# Fitting a minibinder to a bacterial DUF427 protein

The surface covered on this bacterial DUF427 domain-containing protein combines an aromatic patch, several proline-rich loops and scattered charges. A 94-residue minibinder meets it mainly through its second and fourth helices and nearby loops.

Target sequence: MSSDKAAPPPRTITLEPAPAPVRVEFAGTTLAESDRALILREETLPPAFYIPRADVRWEALRESDRQSFCPYKGTARYWSVQVGDREAENAVWGYPEAIDAVAPIRDCVAFYWNRVDAWYLDDRRLDAPNF

Starting binder: QKLKFSNFKNEEDIDKMVEFIEENAEKVDPPEFMQYLEFKIEKFSPSQKKKLKKLLKKLVKKLKKMFKKGGGYPSEQNILSNIEFVKEILEELQ

Here is the predicted structure of the unmutated complex.
Amino acid sequence: MSSDKAAPPPRTITLEPAPAPVRVEFAGTTLAESDRALILREETLPPAFYIPRADVRWEALRESDRQSFCPYKGTARYWSVQVGDREAENAVWGYPEAIDAVAPIRDCVAFYWNRVDAWYLDDRRLDAPNF
Amino acid sequence: QKLKFSNFKNEEDIDKMVEFIEENAEKVDPPEFMQYLEFKIEKFSPSQKKKLKKLLKKLVKKLKKMFKKGGGYPSEQNILSNIEFVKEILEELQ
């Protein structure tokens, strides 16, 4: 692989604590609930919640073979969600080997907005991923 | 001129959306971009989805050509990742 011939342009990425507890619901089950979530912001994309792995319901998740690469974060790994008969394929991602610039997300995962049922910030339902 | 994803407000932006994907192939974070793209395209009409599907199929062909050419910018790893990413969007449009 000759990917070392060019580098991507610089990008500003910030990480900040979410201002209130974050909760994610799927199929009547709380998949995640955290008062330690991080908000990742970057100029070209909408923000994302990164939720510590300790605050995630891992018994509902199963590992996926899917991977992807972001030059600003590293290799993403994915999980699918299964609750009863409902499945959300590849609905969870994380960067367990995230590059140093975004090291705090190494111990976190994030969820696809439309592949879960509901999002709450401070127990208020969020309607869009534009927080 | 660089496009930002936050500038895509309505269905008239389909061409701009594809242009953003093409221009940022080496820079997009696939899951972060895909999750927001899924949110937006859910609101598209069938004709808008058909137009997007046609343009994305053209983009896949272009990305495959860039990958076969090898080397340079964007990186081959990013090109492969973006091919899979665009295919995932195409599946969403089924």
């Amino acid at each position: 692989m000759s990917s070392d011939k060019a580098a991507p342009p610089p990008r500003t990425i910030t990480l900040e604590p979410a201002p209130a507890p974050v909760r994610v619901e799927f199929a009547g089950t709380t998949l995640a609930e955290s008062d330690r979530a991080l908000i990742l912001r970057e100029e070209t994309l909408p923000p994302a919640f990164y939720i510590p792995r300790a605050d995630v319901r891992w018994e509902a998740l199963r590992e996926s073979d899917r991977q992807s690469f972001c030059p600003y974060k590293g290799t993403a790994r994915y999980w699918s969600v299964q609750v009863g008969d409902r499945e959300a394929e590849n609905a969870v991602w994380g960067y367990p080997e995230a590059i140093d610039a975004v090291a705090p997300i190494r111990d976190c995962v994030a969820f696809y907005w439309n592949r879960v049922d509901a999002w709450y910030l401070d127990d208020r339902r969020l309607d869009a991923p534009n927080f | 001129q660089k496009l930002k994803f936050s500038n895509f407000k309505n269905e008239e932006d389909i061409d701009k959306m594809v242009e953003f994907i093409e221009e940022n192939a080496e820079k997009v974070d696939p899951p972060e971009f895909m999750q927001y793209l899924e949110f937006k395209i859910e609101k598209f009409s069938p004709s808008q989805k058909k137009k997007l599907k046609k343009l994305l199929k053209k983009l896949v062909k272009k990305l495959k050509k860039m990958f076969k050419k090898g080397g340079g910018y964007p990186s081959e790893q990013n090109i492969l990742s973006n091919i899979e990413f665009v295919k995932e969007i195409l599946e969403e449009l089924q």

All structures and binding effects here are computed, not measured. Each candidate is made from the best design so far and compared with it. Swapped residues always belong to the binder.

## 1. Glu32 to Tyr, Phe39 to Leu, Glu88 to Ser

Glu32 pairs with target Lys73 and hydrogen-bonds to Tyr50, Phe39 rests on target Trp113 and Pro129, and Glu88 pairs with target Arg66 and Arg115. Set against the starting design, this candidate is predicted to bind far more weakly. No reliable pose emerges. Removing two salt-bridging acids may contribute, but the swaps cannot be separated.

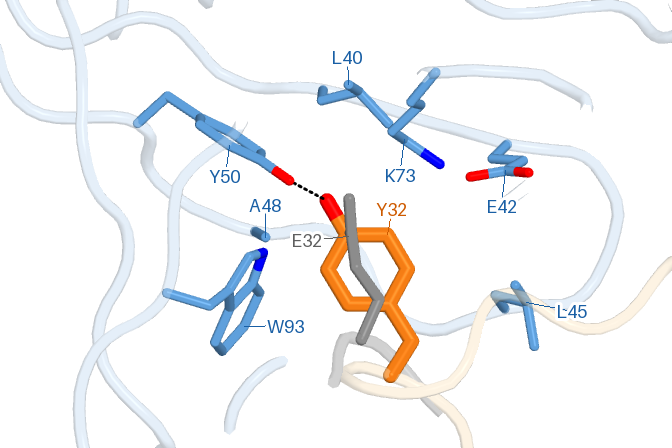
Glu32 to Tyr near target Tyr50, Lys73 and Trp93, with the old side chain gray, the new one orange and target residues blue. Here and below, any dashes link polar atoms that lie close in one sampled model; some don't hold up in repeat predictions, and the text doesn't count them.

## 2. Ser81 to Trp

Ser81, in the fourth helix, hydrogen-bonds to the backbone of target Phe69. The predicted binding outlook is negative. Tryptophan lies against target residues 67 to 69 and Thr75, but the hydrogen bond goes and the binder shifts. The site probably lacks room for an indole.

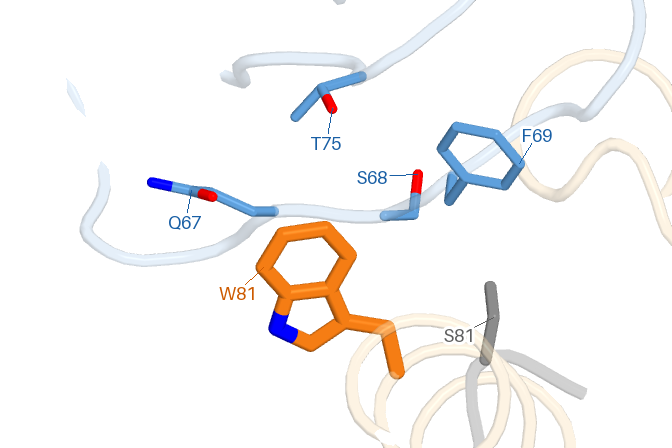
Ser81 to Trp beside target Gln67, Ser68, Phe69 and Thr75.

## 3. Pro31 to Ser

Pro31, early in the second helix, nestles against target Tyr78, Trp93 and Tyr112. In this binder, serine reduces predicted binding. It gains a hydrogen bond to target Tyr95 but loses Tyr112, suggesting that proline's rigid ring suits this aromatic patch better.

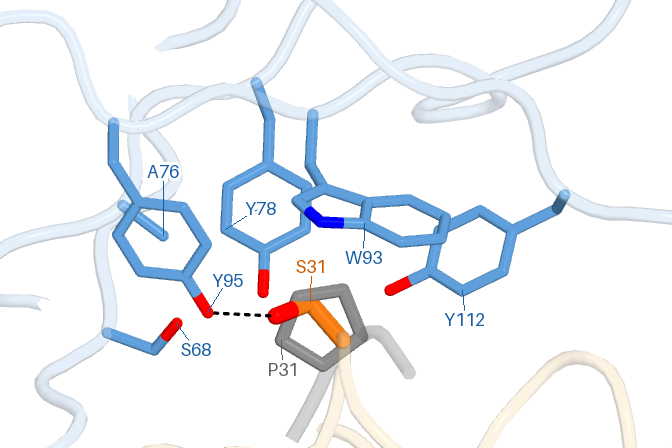
Pro31 to Ser among target Tyr78, Trp93, Tyr95 and Tyr112.

## 4. Phe39 to Tyr

Phe39, farther along that helix, touches target Trp113, Asn114, Ala128 and Pro129. The tyrosine variant's modelled binding is superior, and it becomes the best design so far. The ring keeps all these partners except Asn114. Its hydroxyl makes no evident hydrogen bond, so the contacts leave the gain unexplained.

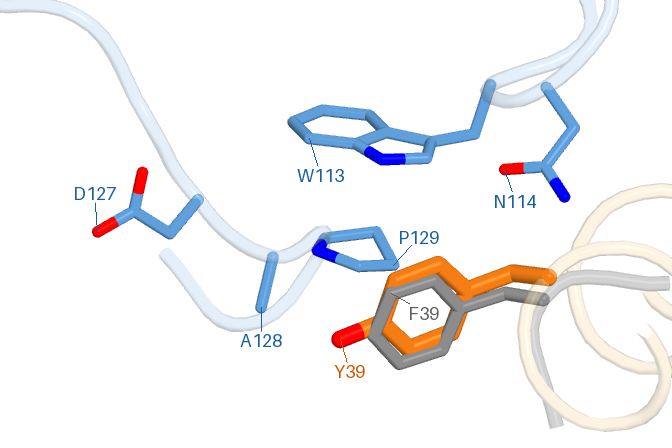
Phe39 to Tyr beside target Trp113, Asn114, Ala128 and Pro129.

## 5. Tyr73 to Lys, Pro74 to Tyr, Asn78 to Thr

In a binder loop, Tyr73 now grazes target Lys5 and Pro74 rests on target Phe69. Asn78 hydrogen-bonds to the Phe69 backbone and touches target Pro71. The computed outlook is strongly negative. Both new loop residues merely brush target Asp4, and Thr78 loses the hydrogen bond, so the hold around Phe69 may loosen.

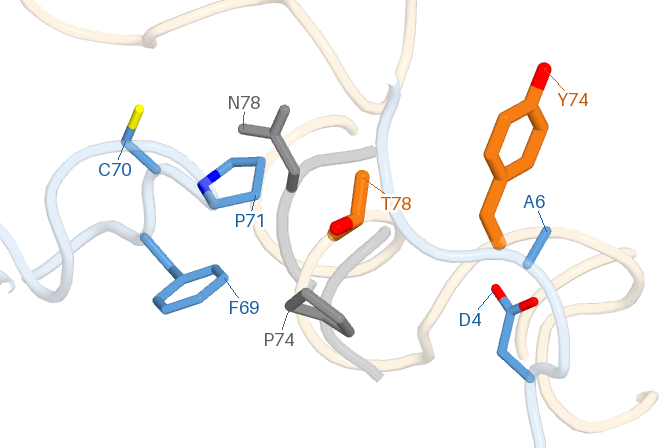
Asn78 to Thr and Pro74 to Tyr, with target Asp4, Phe69 and Pro71.

## 6. Gln35 to Asn, Pro74 to Tyr, Phe85 to Ala

Gln35 lies against target Trp93 and Tyr112 and hydrogen-bonds to the Trp113 backbone. Pro74 touches target Phe69, and Phe85 target Arg66. Together the swaps boost predicted binding, and all three are carried forward.

Asn35 and Tyr74 preserve their predecessors' contacts, while Ala85 has no lasting partner. Binder Val28 gains target Leu45, and binder Pro30 gains target Phe69 and Cys70. Snugger seating may explain the gain, though no single swap can be credited.

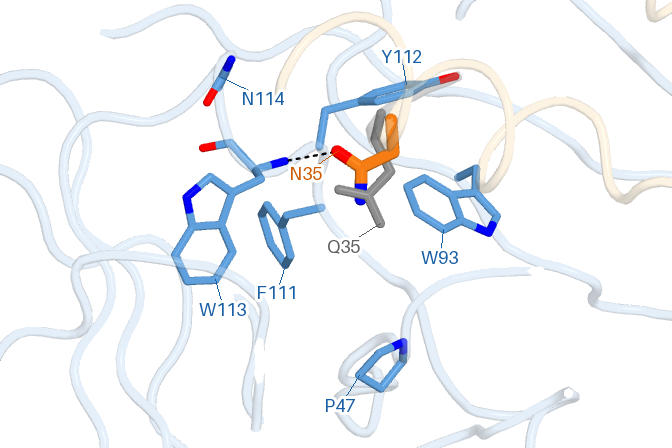
Gln35 to Asn near target Trp93, Tyr112 and Trp113.

## 7. Asp29 to Val, Glu32 to Ile, Glu88 to Thr

Asp29 and Glu32 both pair with target Lys73, and Glu88 with target Arg66 and Arg115. Against the best design so far, predicted binding is far inferior. Ile32 finds target residues 45 to 48, but Val29 disengages, Thr88 only skims Arg115 and the pose moves. Nonpolar packing apparently cannot replace so many salt bridges.

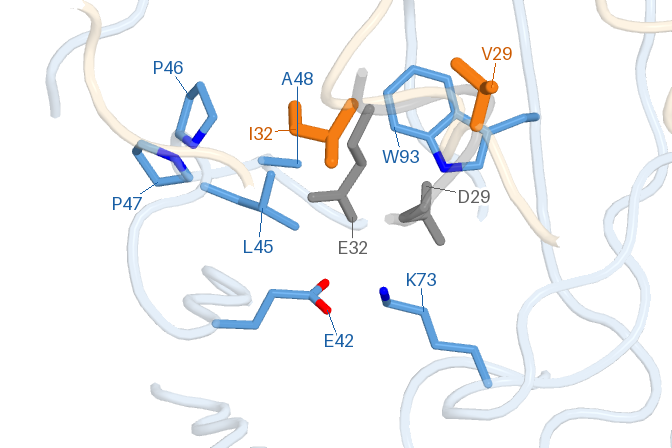
Glu32 to Ile and Asp29 to Val, with target Leu45, Lys73 and Trp93.

## 8. Glu26 to Val, Pro30 to Thr, Tyr39 to Trp

Glu26 grazes target Pro71, Pro30 covers target Ser68, Phe69 and Cys70, and Tyr39 meets target Trp113, Ala128 and Pro129. The modelled outlook is sharply negative. Trp39 adds target Asn114, but Val26 has no stable partner and Thr30 keeps only Cys70. Poorer packing at the helix start is one possible cause.

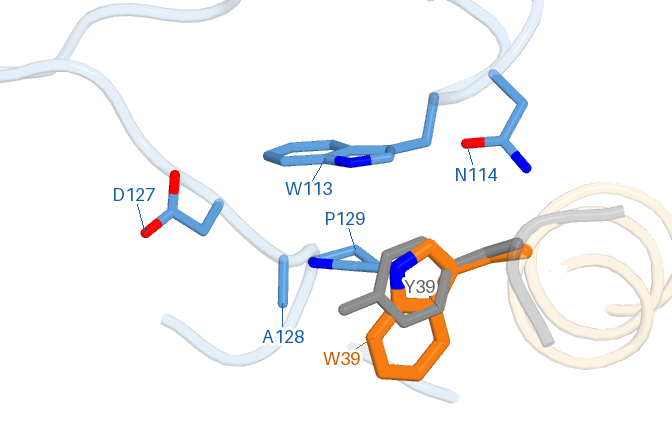
Tyr39 to Trp beside target Trp113, Asn114, Ala128 and Pro129.

## 9. Glu88 to Lys

Glu88, in the fourth helix, forms salt bridges with target Arg66 and Arg115. Reversing its charge greatly reduces predicted binding. Lysine loses both bridges and only brushes target Glu89, probably because the arginines repel it.

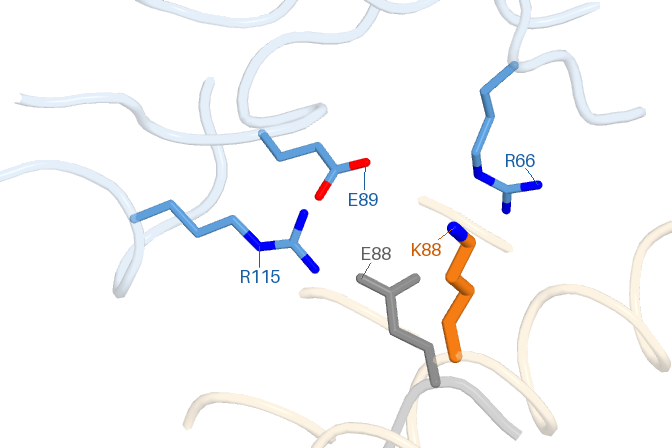
Glu88 to Lys with target Arg66, Glu89 and Arg115.

## 10. Gln1 to Asn, Phe5 to Gln, Pro31 to Tyr

Gln1 has no lasting partner, Phe5 covers target Leu45 and Pro46, and Pro31 occupies the aromatic patch. This variant's computed binding is much weaker. Asn1 stays free, Gln5 lets go, and Tyr31 gives up target Trp93 while reaching Arg66 and Ser68. Binder Asp29 also loses its salt bridge, perhaps displaced by the larger ring.

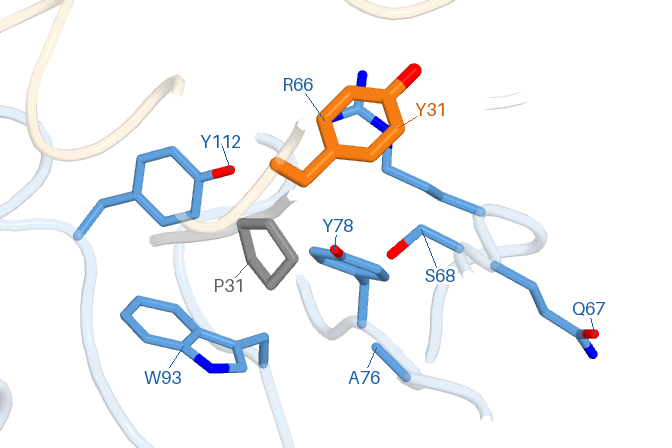
Pro31 to Tyr near target Arg66, Ser68, Tyr78 and Trp93.

## 11. Glu32 to Gln, Gly72 to Leu, Tyr73 to Lys

Glu32 pairs with target Lys73 and hydrogen-bonds to Tyr50, but sits near the like-charged target Glu42. Gly72 grazes target Lys5, and Tyr73 now has no steady partner. The predicted outlook is positive, and this becomes the best design so far.

Gln32 touches target Leu45 and Trp93 and hydrogen-bonds to the backbone of Pro46 and Pro47. Leu72 still only grazes Lys5. Binder Lys73 makes a backbone hydrogen bond with target Ala6, and binder Tyr74 moves onto the target's N-terminal segment. Relieved repulsion and a better-seated loop may both help. The swaps at 73 and 74 also appeared in candidate 5, so their value may depend on context.

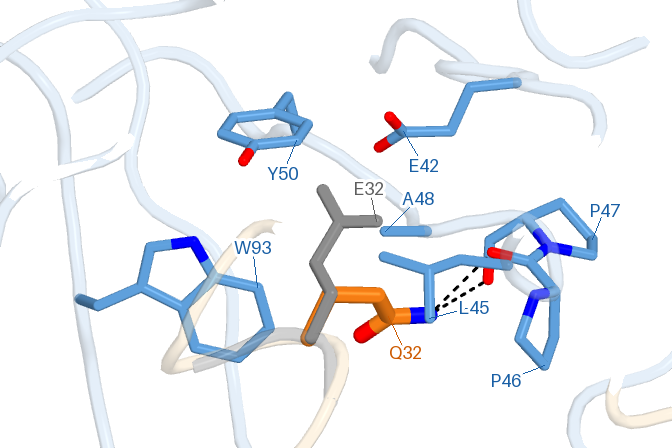
Glu32 to Gln near target Glu42, Leu45, Pro46 and Pro47.

## 12. Asp29 to Glu, Gln77 to Met, Asn78 to Thr

Asp29 pairs with target Lys73 and hydrogen-bonds to Tyr95, while Gln77 and Asn78 engage target Phe69. In this binder, the swaps reduce predicted binding. All three new residues keep their partners, but binder Pro30 leaves target Phe69 and Cys70, and binder Tyr36 leaves target Pro129. The cost may therefore be indirect.

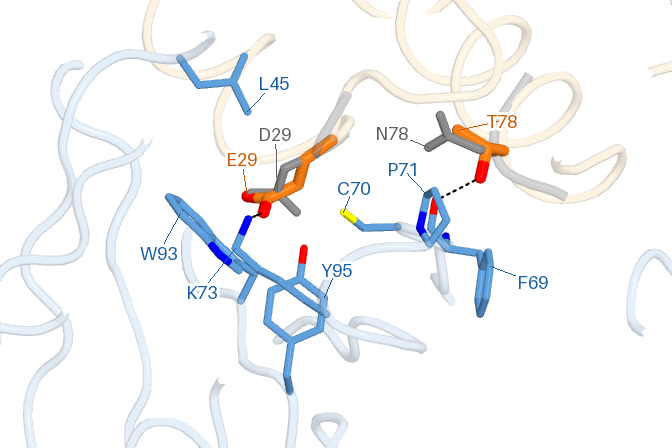
Asp29 to Glu and Asn78 to Thr, with target Phe69, Pro71, Lys73 and Tyr95.

## 13. Pro31 to Ile, Tyr36 to Val, Ser75 to Trp

Pro31 sits in the aromatic patch, Tyr36 spans target Pro46 and Pro129, and Ser75 skims target Lys5 and Phe69. The variant's modelled binding is far inferior. Ile31 retains the aromatic partners, but Val36 reaches only Pro46, and Trp75 just brushes target Ala7 and Pro8. Losing the ring between two prolines may contribute.

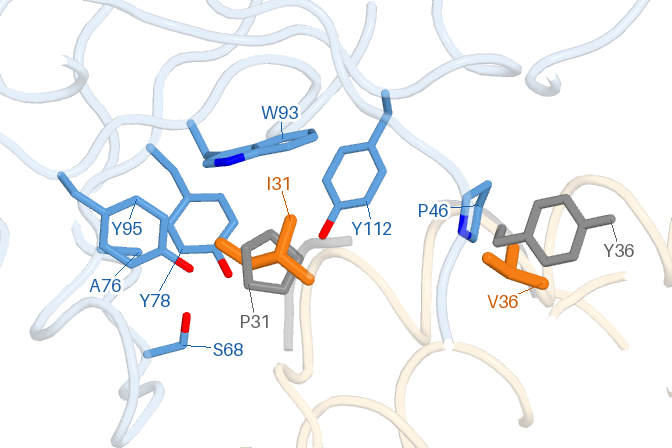
Pro31 to Ile and Tyr36 to Val, with target Pro46, Tyr78, Trp93 and Tyr112.

## 14. Asn24 to Phe, Pro31 to Val, Gln32 to Val

Asn24 grazes target Arg11 and Thr44, Pro31 meets the aromatic patch, and Gln32 bonds to the target backbone at Pro46 and Pro47. The computed outlook is negative. Phe24 finds no steady partner, and Val31 keeps proline's contacts. Val32 touches only target Leu45, and its side chain cannot hydrogen-bond, a plausible part of the loss.

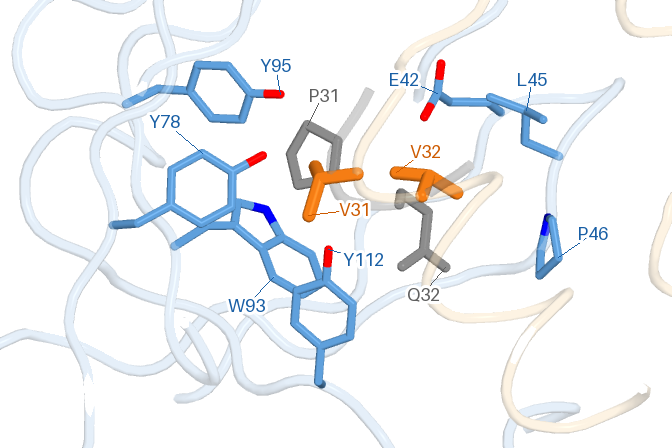
Pro31 to Val and Gln32 to Val, with target Leu45, Pro46, Trp93 and Tyr112.

## 15. Asp29 to Glu

Asp29, just before the second helix, touches target Cys70, Lys73 and Tyr95. Alone, the swap sharply reduces predicted binding. Glutamate keeps the Tyr95 hydrogen bond but loses the Lys73 salt bridge, and binder Pro30 lifts off target residues 68 to 70. Candidate 12 kept that bridge yet also lost Pro30 contacts, suggesting that the extra methylene disturbs neighboring packing.

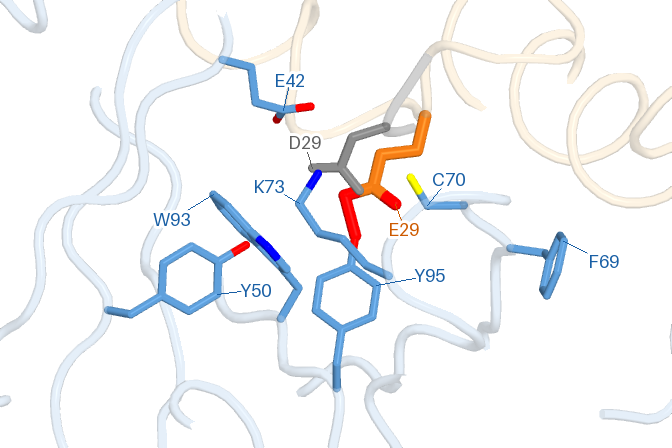
Asp29 to Glu beside target Cys70, Lys73 and Tyr95.

## 16. Glu88 to Asp

Glu88 bridges target Arg66 and Arg115. The aspartate variant's predicted binding is about the same, and glutamate stays. The shorter acid pairs only with Arg66, so charge seems to matter more here than reach.

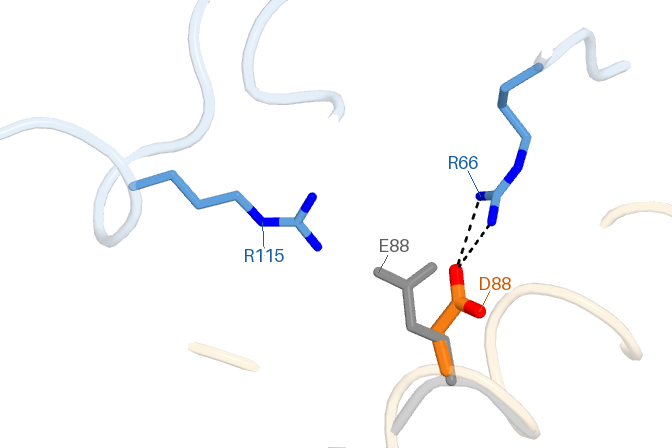
Glu88 to Asp with target Arg66 and Arg115.

## What the target wants

The best design overall is candidate 11, which also carries the swaps of candidates 4 and 6. It has a confidently modelled interface and is predicted to bind far better than the start.

Final binder: QKLKFSNFKNEEDIDKMVEFIEENAEKVDPPQFMNYLEYKIEKFSPSQKKKLKKLLKKLVKKLKKMFKKGGLKYSEQNILSNIEAVKEILEELQ

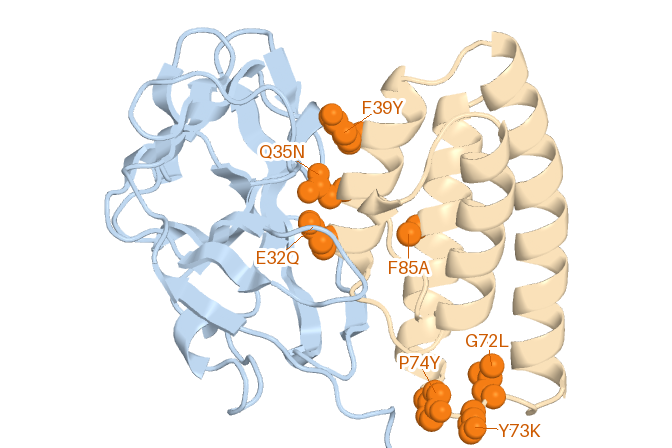
The final complex, with the target pale blue, the binder pale orange and side chains that differ from the start as orange spheres.

The predictions favor a compact core at binder positions 29 to 32. Aspartate at 29 meets target Lys73 and Tyr95, prolines at 30 and 31 fit target residues 68 to 70 and the aromatic patch, and a neutral amide at 32 bonds to backbone near target Glu42. Farther along, they favor tyrosine at 39, a small hydrogen-bonding residue at 81 and an acid at 88 facing the target's arginines. The best design also has an amide at 35 and rings at 5, 36 and 74, though these are never tested alone.

The predictions argue against lengthening Asp29, replacing Pro31, crowding position 81, placing a positive charge at 88 or trading several polar anchors for nonpolar side chains.